Researcher: The surface this minibinder covers on acyl carrier protein is mostly helical, with a hydrophobic patch bordered by acidic side chains.

The target sequence is: MSTVLERVTKVVVDRLGVDESEVKPEASFREDLGADSLDVVELVMEFEDEFETEISDDDAEKIATVGDAVTYITEKVGE

The 80-residue starting binder is: SVSKAKRKEILALLREFGKTPLYKRMKAIVDAAGDKEALRPALEKELSVMMPQSPIFTRIVKSEDQFEFTKRQILIMLLW

In silico complex, binder last:
């Protein structure tokens, strides 16, 4: 059984090539994990696929950290 | 709505656009601004004028939805 955080972590590791230990809720995609702005757009698209949801462009702009993504997704999918 | 395949094609275009002198000049202007978000309306207007005139964009971006998606991503590139 995988939590939202565990599933988000896998997508981030696969996309950014970072070590799993670096992927923690306070980590900023851009400042801590080395993502450029387009990497973040691509991550959001992969989150949409993984969780079978849609993330509006306005909401995507507010997703700066791993925890932001987990919080948003948890609220959308009710987990 | 913009298909996933087209979104990926547009994102690849935008990585190449990010290397151009035009983008770098725009980014330098935004980075020098004291209030970057105040620039959003002017940037949006400038992109709306520039993108339809540039073959780099018009070869790939064909519909209004694709145009708006692309413009939004450029704004993210500039303002983040």
């Amino acid at each position: 059984m995988s939590t939202v955080l565990e599933r988000v972590t896998k997508v981030v590791v696969d996309r950014l090539g970072v070590d799993e230990s670096e992927v923690k809720p306070e980590a900023s995609f851009r400042e801590d994990l080395g993502a450029d702005s387009l990497d973040v757009v691509e991550l959001v698209m992969e989150f949409e696929d993984e969780f079978e949801t849609e993330i509006s462009d306005d909401d995507a702009e507010k997703i700066a950290t791993v925890g932001d993504a987990v919080t948003y997704i948890t609220e959308k999918v009710g987990e | 709505s913009v298909s996933k395949a087209k979104r990926k094609e547009i994102l690849a275009l935008l990585r190449e656009f990010g290397k151009t002198p035009l983008y770098k000049r725009m980014k330098a202007i935004v980075d020098a601004a004291g209030d970057k978000e105040a620039l959003r309306p002017a940037l949006e207007k400038e992109l709306s004028v520039m993108m339809p005139q540039s073959p780099i964009f018009t070869r790939i971006v064909k519909s209004e939805d694709q145009f708006e998606f692309t413009k939004r991503q450029i704004l993210i590139m500039l303002l983040w």

Modeller: Every structure and outcome here is a computed prediction, untested by experiment. Each variant is built on the current lead and compared with it.

Researcher: Binder F69, in helix 5, has no steady contact with the target. Is the binder improved by F69W?

Modeller: It appears so; predicted binding improves greatly, making this the current lead. W69 rests against target V41 and hydrogen-bonds to D57, and the pose shifts. Tryptophan probably suits this boundary because it offers both a broad nonpolar face and an NH donor.

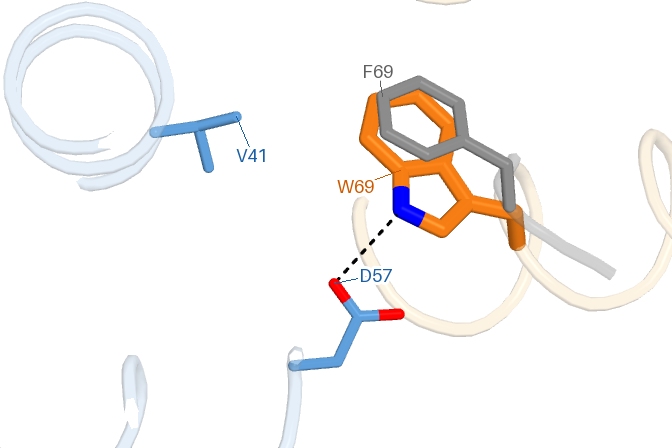
F69W beside target V41 and D57, with the old side chain gray, the new one orange and target residues blue. The close-ups each come from a single predicted structure, whose polar contacts are dashed; the discussion ignores those that don't recur across predictions.

Researcher: Binder R72 contacts target D57 and forms salt bridges with D58 and E61, while binder Q73 grazes target V41. Give me a call on R72I with Q73Y: keep, cut, or indifferent?

Modeller: Cut; predicted binding worsens sharply. The salt bridges vanish, the pose shifts, and Y73 meets target V41 while binder W69 leaves it. Either change could be responsible.

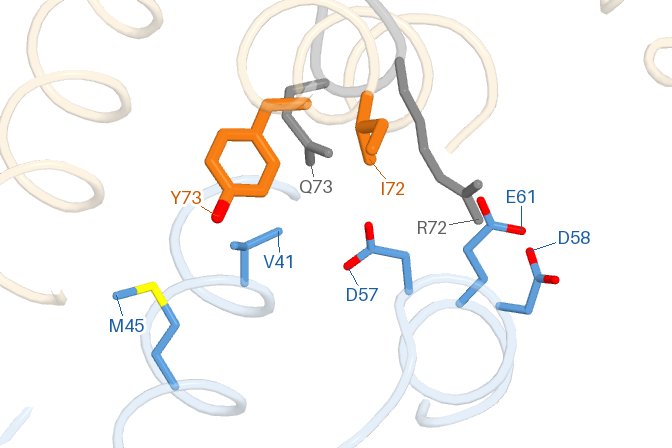
R72I and Q73Y with target V41, M45, D57, D58 and E61.

Researcher: Does Q73I alone, at that glancing contact with target V41, impair binding?

Modeller: Yes, predicted binding is badly impaired. I73 sits against V41, but binder K4 and W80 lose contact with target M45 and D36, respectively. Those losses may outweigh the local gain.

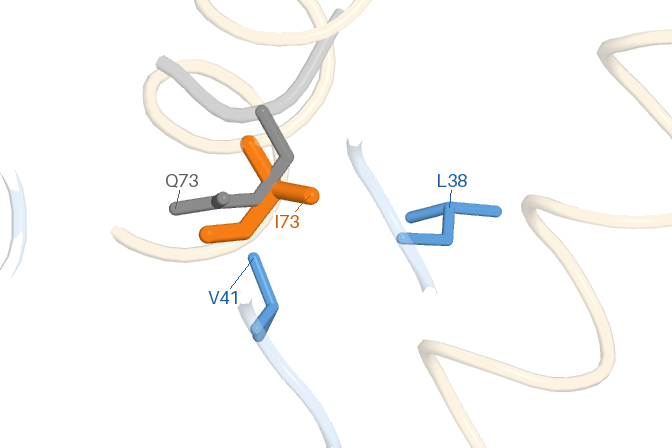
Q73I with target L38 and V41.

Researcher: Would one anticipate weaker binding with Q73W at the same spot?

Modeller: Yes, much weaker binding is anticipated. W73 spreads across target V41, V44, M45 and E48, but the pose shifts and binder K4 and K8 leave M45. Added hydrophobic bulk here seems to disturb how helix 1 sits.

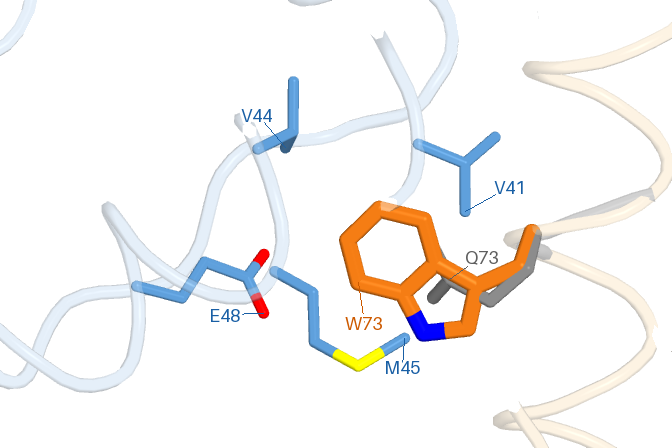
Q73W with target V41, V44, M45 and E48, the old binder overlaid on the new pose.

Researcher: Binder I76, in helix 5, lies against target E61. Does I76N improve the binder?

Modeller: It appears so; predicted binding improves, and this becomes the current lead. N76 only brushes target S37 and E61, but a small polar amide may suit that charged edge better than a hydrocarbon.

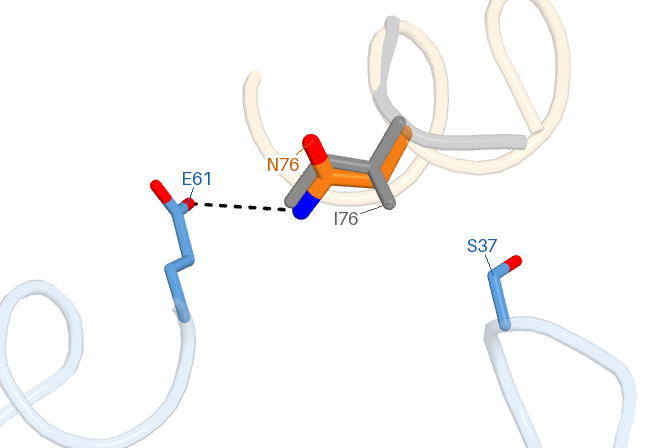
I76N with target S37 and E61.

Researcher: Binder R7, in helix 1, leans on target M45. What is your call on R7W?

Modeller: Cut; predicted binding falls steeply. W7 still touches M45, but binder K8 no longer does. The ring may crowd its neighbour, and it removes a positive charge facing an acidic target.

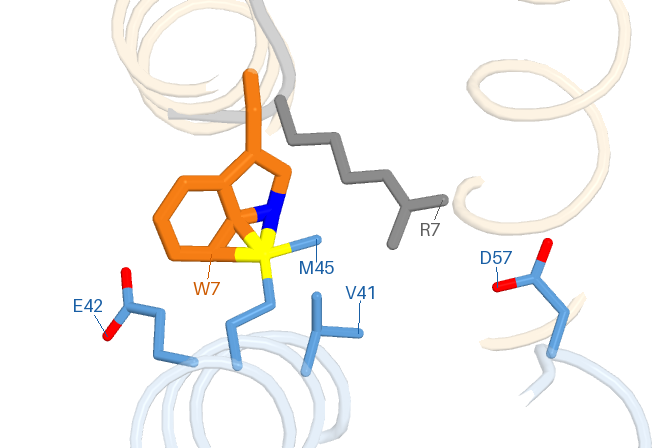
R7W with target V41, E42, M45 and D57.

Researcher: Binder L14, also in helix 1, contacts target L38. Does L14F impair binding?

Modeller: Yes, severely, in the prediction. F14 keeps that contact, while binder R15 comes close to the target's own R15. Repulsion or a poor fit for the ring could contribute.

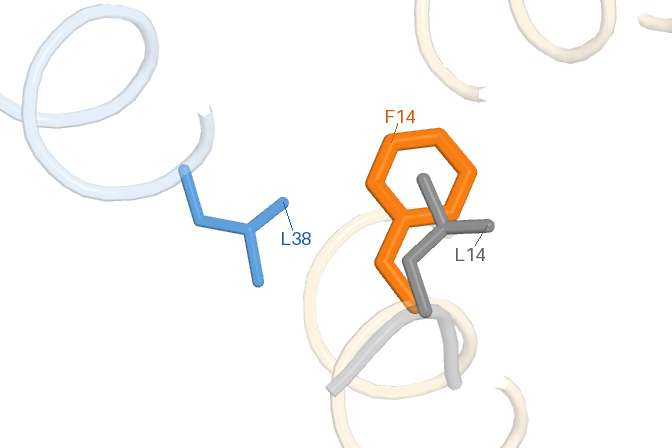
L14F with target L38.

Researcher: Binder W80, in the terminal loop, nestles against target R30, D36, S37 and V40, with hydrogen bonds to R30 and the A35 backbone. Would one expect W80E to bind less well?

Modeller: Yes, far weaker binding is expected. E80 forms a salt bridge with target R30 and hydrogen-bonds to S37, but these apparently cannot replace the indole's broad packing.

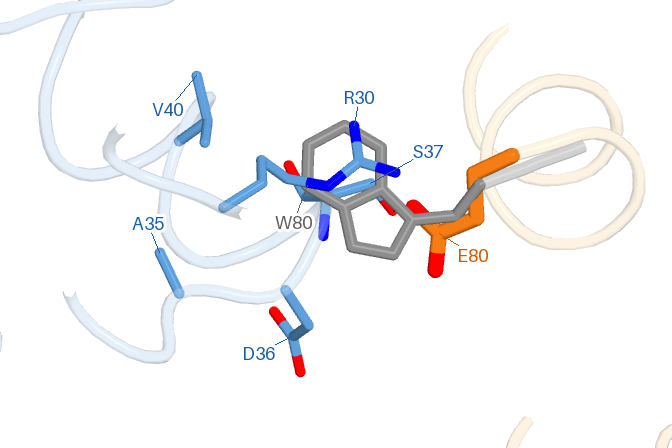
W80E with target R30, A35, D36, S37 and V40.

Researcher: Binder L14 touches target L38, and binder N76 skims target S37 and E61. Is L14I with N76Q an improvement?

Modeller: It appears not; predicted binding worsens. I14 retains L38, Q76 grazes only S37, and binder W69 loses its hydrogen bond to target D57. Altered side-chain shape may matter at either position.

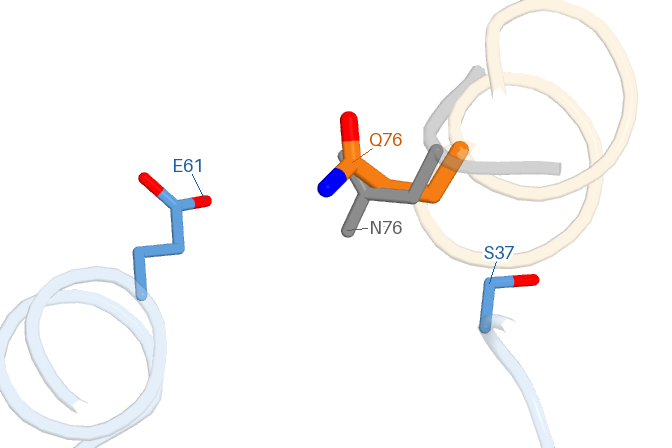
N76Q with target S37 and E61.

Researcher: N76L with W80Q changes both the binder's light contact near target E61 and its broad one around target R30. Keep, cut, or indifferent?

Modeller: Cut; modelled binding worsens. L76 rests on target E61, and Q80 merely hydrogen-bonds to target S37. Losing the ring and returning a hydrocarbon to the acidic edge may both contribute.

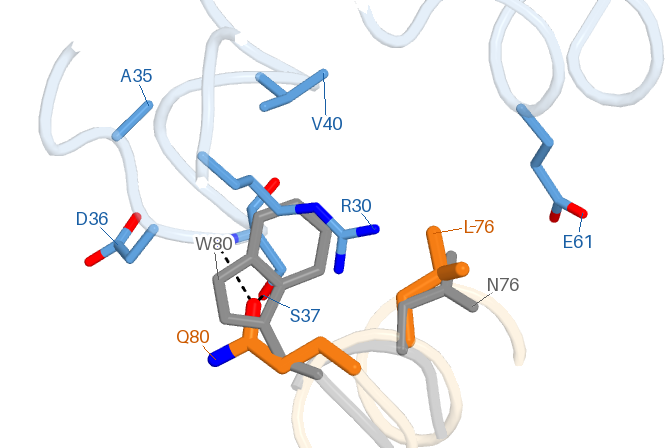
W80Q and N76L with target R30, A35, D36, S37, V40 and E61.

Researcher: Binder K4, in helix 1, touches target M45 and pairs with E48 and D49. Does K4H, together with N76H near target E61, impair binding?

Modeller: Yes, predicted binding suffers greatly. H4 hydrogen-bonds to target E48 and D49, and H76 to E61, while binder W69 loses its bond to target D57. Mostly neutral histidine may substitute poorly for lysine's charge, though neither change is isolated.

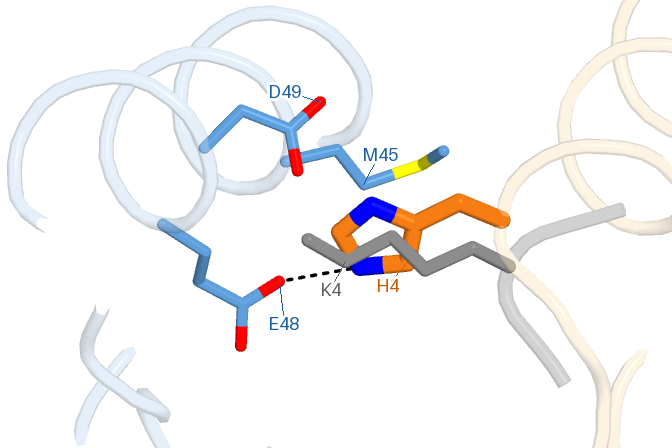
K4H with target M45, E48 and D49.

Researcher: Binder R15, in helix 1, forms salt bridges with target D36, D39 and E42 and lies against L38. Would one anticipate weaker binding from R15E?

Modeller: Yes, much weaker binding is anticipated. E15 keeps the L38 contact but loses the salt bridges, and the acidic cluster probably repels it.

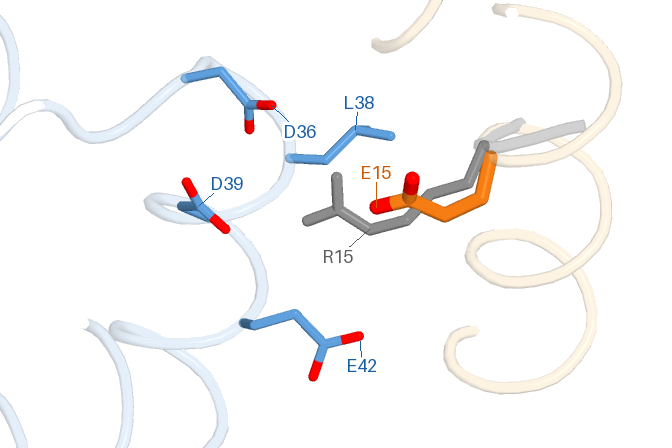
R15E with target D36, L38, D39 and E42.

Researcher: Binder R72 still engages target D57, D58 and E61. Is the binder improved by R72K?

Modeller: It appears not; predicted binding is about the same, so R72 stays. K72 keeps only the bridge to target E61, and binder W69 loses its hydrogen bond. A positive charge here may be enough.

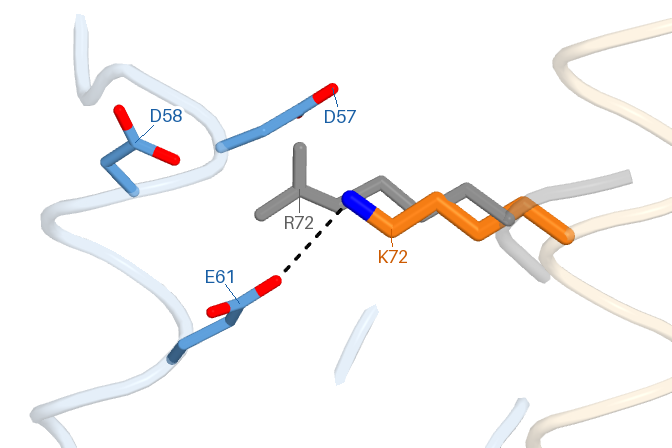
R72K with target D57, D58 and E61.

Researcher: Binder R7 touches target M45, while binder E46, in helix 3, has no lasting target contact. Your call on R7K with E46L?

Modeller: Indifferent; predicted binding is flat, and neither is carried forward. K7 retains M45 and adds a salt bridge to target D57, while L46 stays unengaged. Lysine plausibly fills arginine's role.

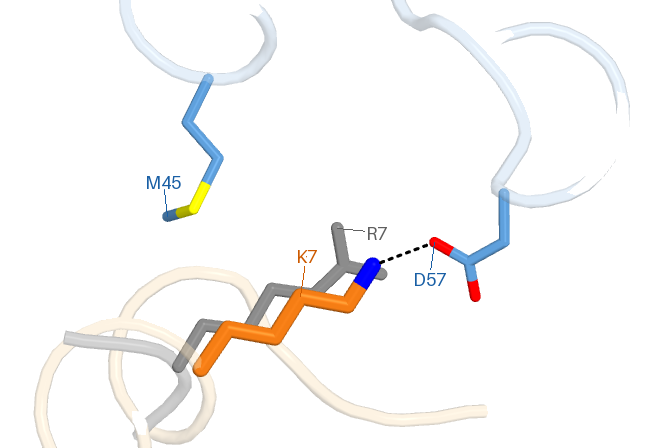
R7K with target M45 and D57.

Researcher: Binder L11, in helix 1, sits against target V41, and binder W80 covers the patch around target R30. Does L11F with W80Y impair binding?

Modeller: Yes, a large loss is predicted. F11 reaches target L38, V41, E42 and M45, but binder R7 and K8 leave M45, and Y80 hardly reaches R30. Crowding and lost terminal packing are both plausible causes.

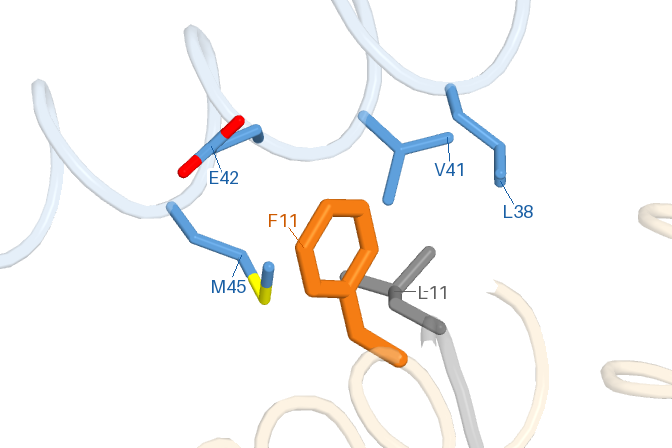
L11F with target L38, V41, E42 and M45.

Researcher: With binder L11 on target V41 and binder R15 at the acidic cluster, would one expect L11W with R15F to bind less well?

Modeller: Yes, far weaker binding is expected. W11 packs widely and hydrogen-bonds to the backbone of target L38, but F15 retains only its L38 contact. The lost salt bridges probably matter, though bulk at binder position 11 may too.

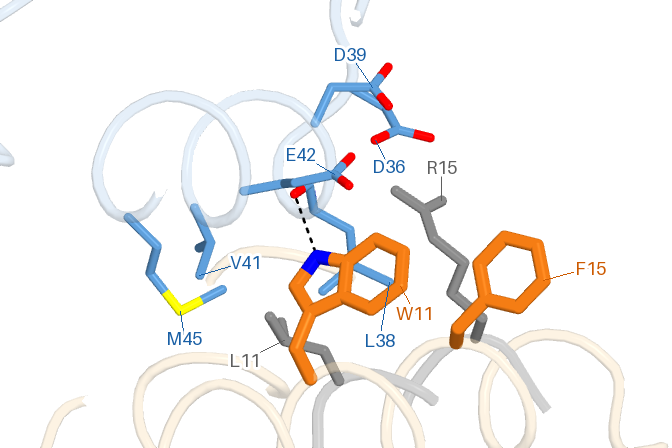
L11W and R15F with target D36, L38, D39, V41, E42 and M45.

Researcher: Binder K8 and L11, in helix 1, touch target M45 and V41, respectively. Is the binder improved by K8H with L11V?

Modeller: It appears so; predicted binding improves, and both enter the current lead. H8 stays on target M45, while V11 meets E42 instead of V41. Shorter side chains may let the helix settle better, but neither earns the credit alone.

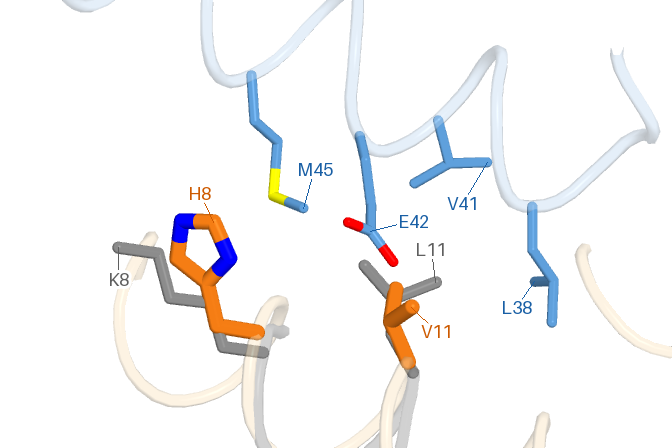
L11V and K8H with target L38, V41, E42 and M45.

Researcher: Give me a call on R72E, where the binder's arginine pairs with target D58 and E61.

Modeller: Cut; predicted binding worsens. E72 makes no stable target contact, and binder N76 loses the hydrogen bond it makes to target E61 in the current lead. Charge repulsion is the likely reason.

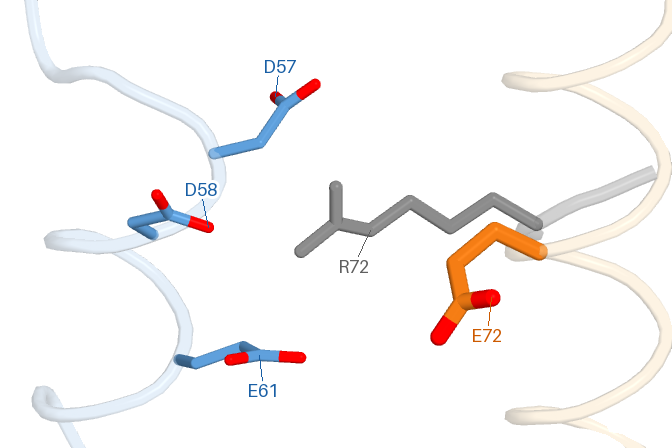
R72E with target D57, D58 and E61.

Researcher: Binder H8 rests on target M45. Does H8L impair binding?

Modeller: No; predicted binding is left intact, and H8 stays. L8 makes the same contact, suggesting that it does not require histidine's particular chemistry.

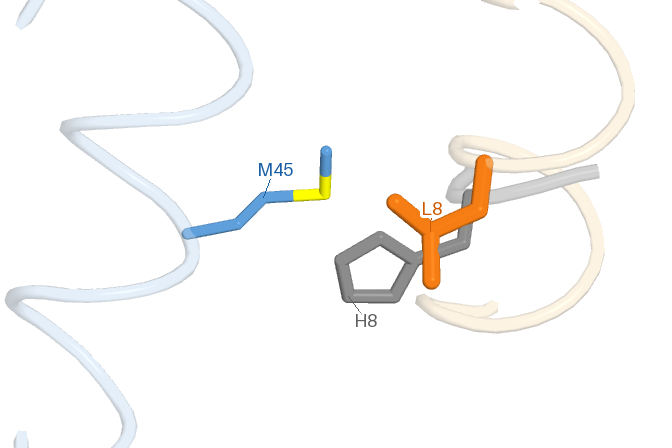
H8L with target M45.

Researcher: Which design comes out best overall?

Modeller: The one carrying K8H, L11V, F69W and I76N. It has a confidently modelled interface and is predicted to bind far better than the start.

Its sequence is: SVSKAKRHEIVALLREFGKTPLYKRMKAIVDAAGDKEALRPALEKELSVMMPQSPIFTRIVKSEDQFEWTKRQILNMLLW

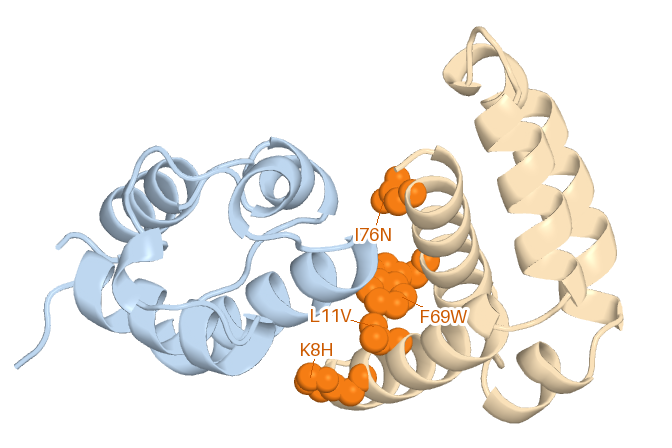
The final complex, with the target pale blue, the binder pale orange and side chains that differ from the start as orange spheres.

Researcher: What does this target want from a binder?

Modeller: The predictions favor positive charges facing its acidic border: binder K4 at target E48 and D49, binder R15 at target D36, D39 and E42, and arginine or lysine at binder position 72 near target E61. They favor tryptophan at binder position 69, spanning target V41 and D57, and at 80, covering the patch from target R30 to V40.

Elsewhere, modest side chains fare best: binder L14 and M77 on target L38, a small polar N76 beside target E61, and binder V11 alongside histidine or leucine at 8. Binder position 7 appears to suit a long, positive side chain against target M45. The predictions argue against acids at binder positions 15, 72 and 80, aromatic rings at 7 and 14 and probably 11, and hydrophobic replacements for Q73, even when these add contacts of their own.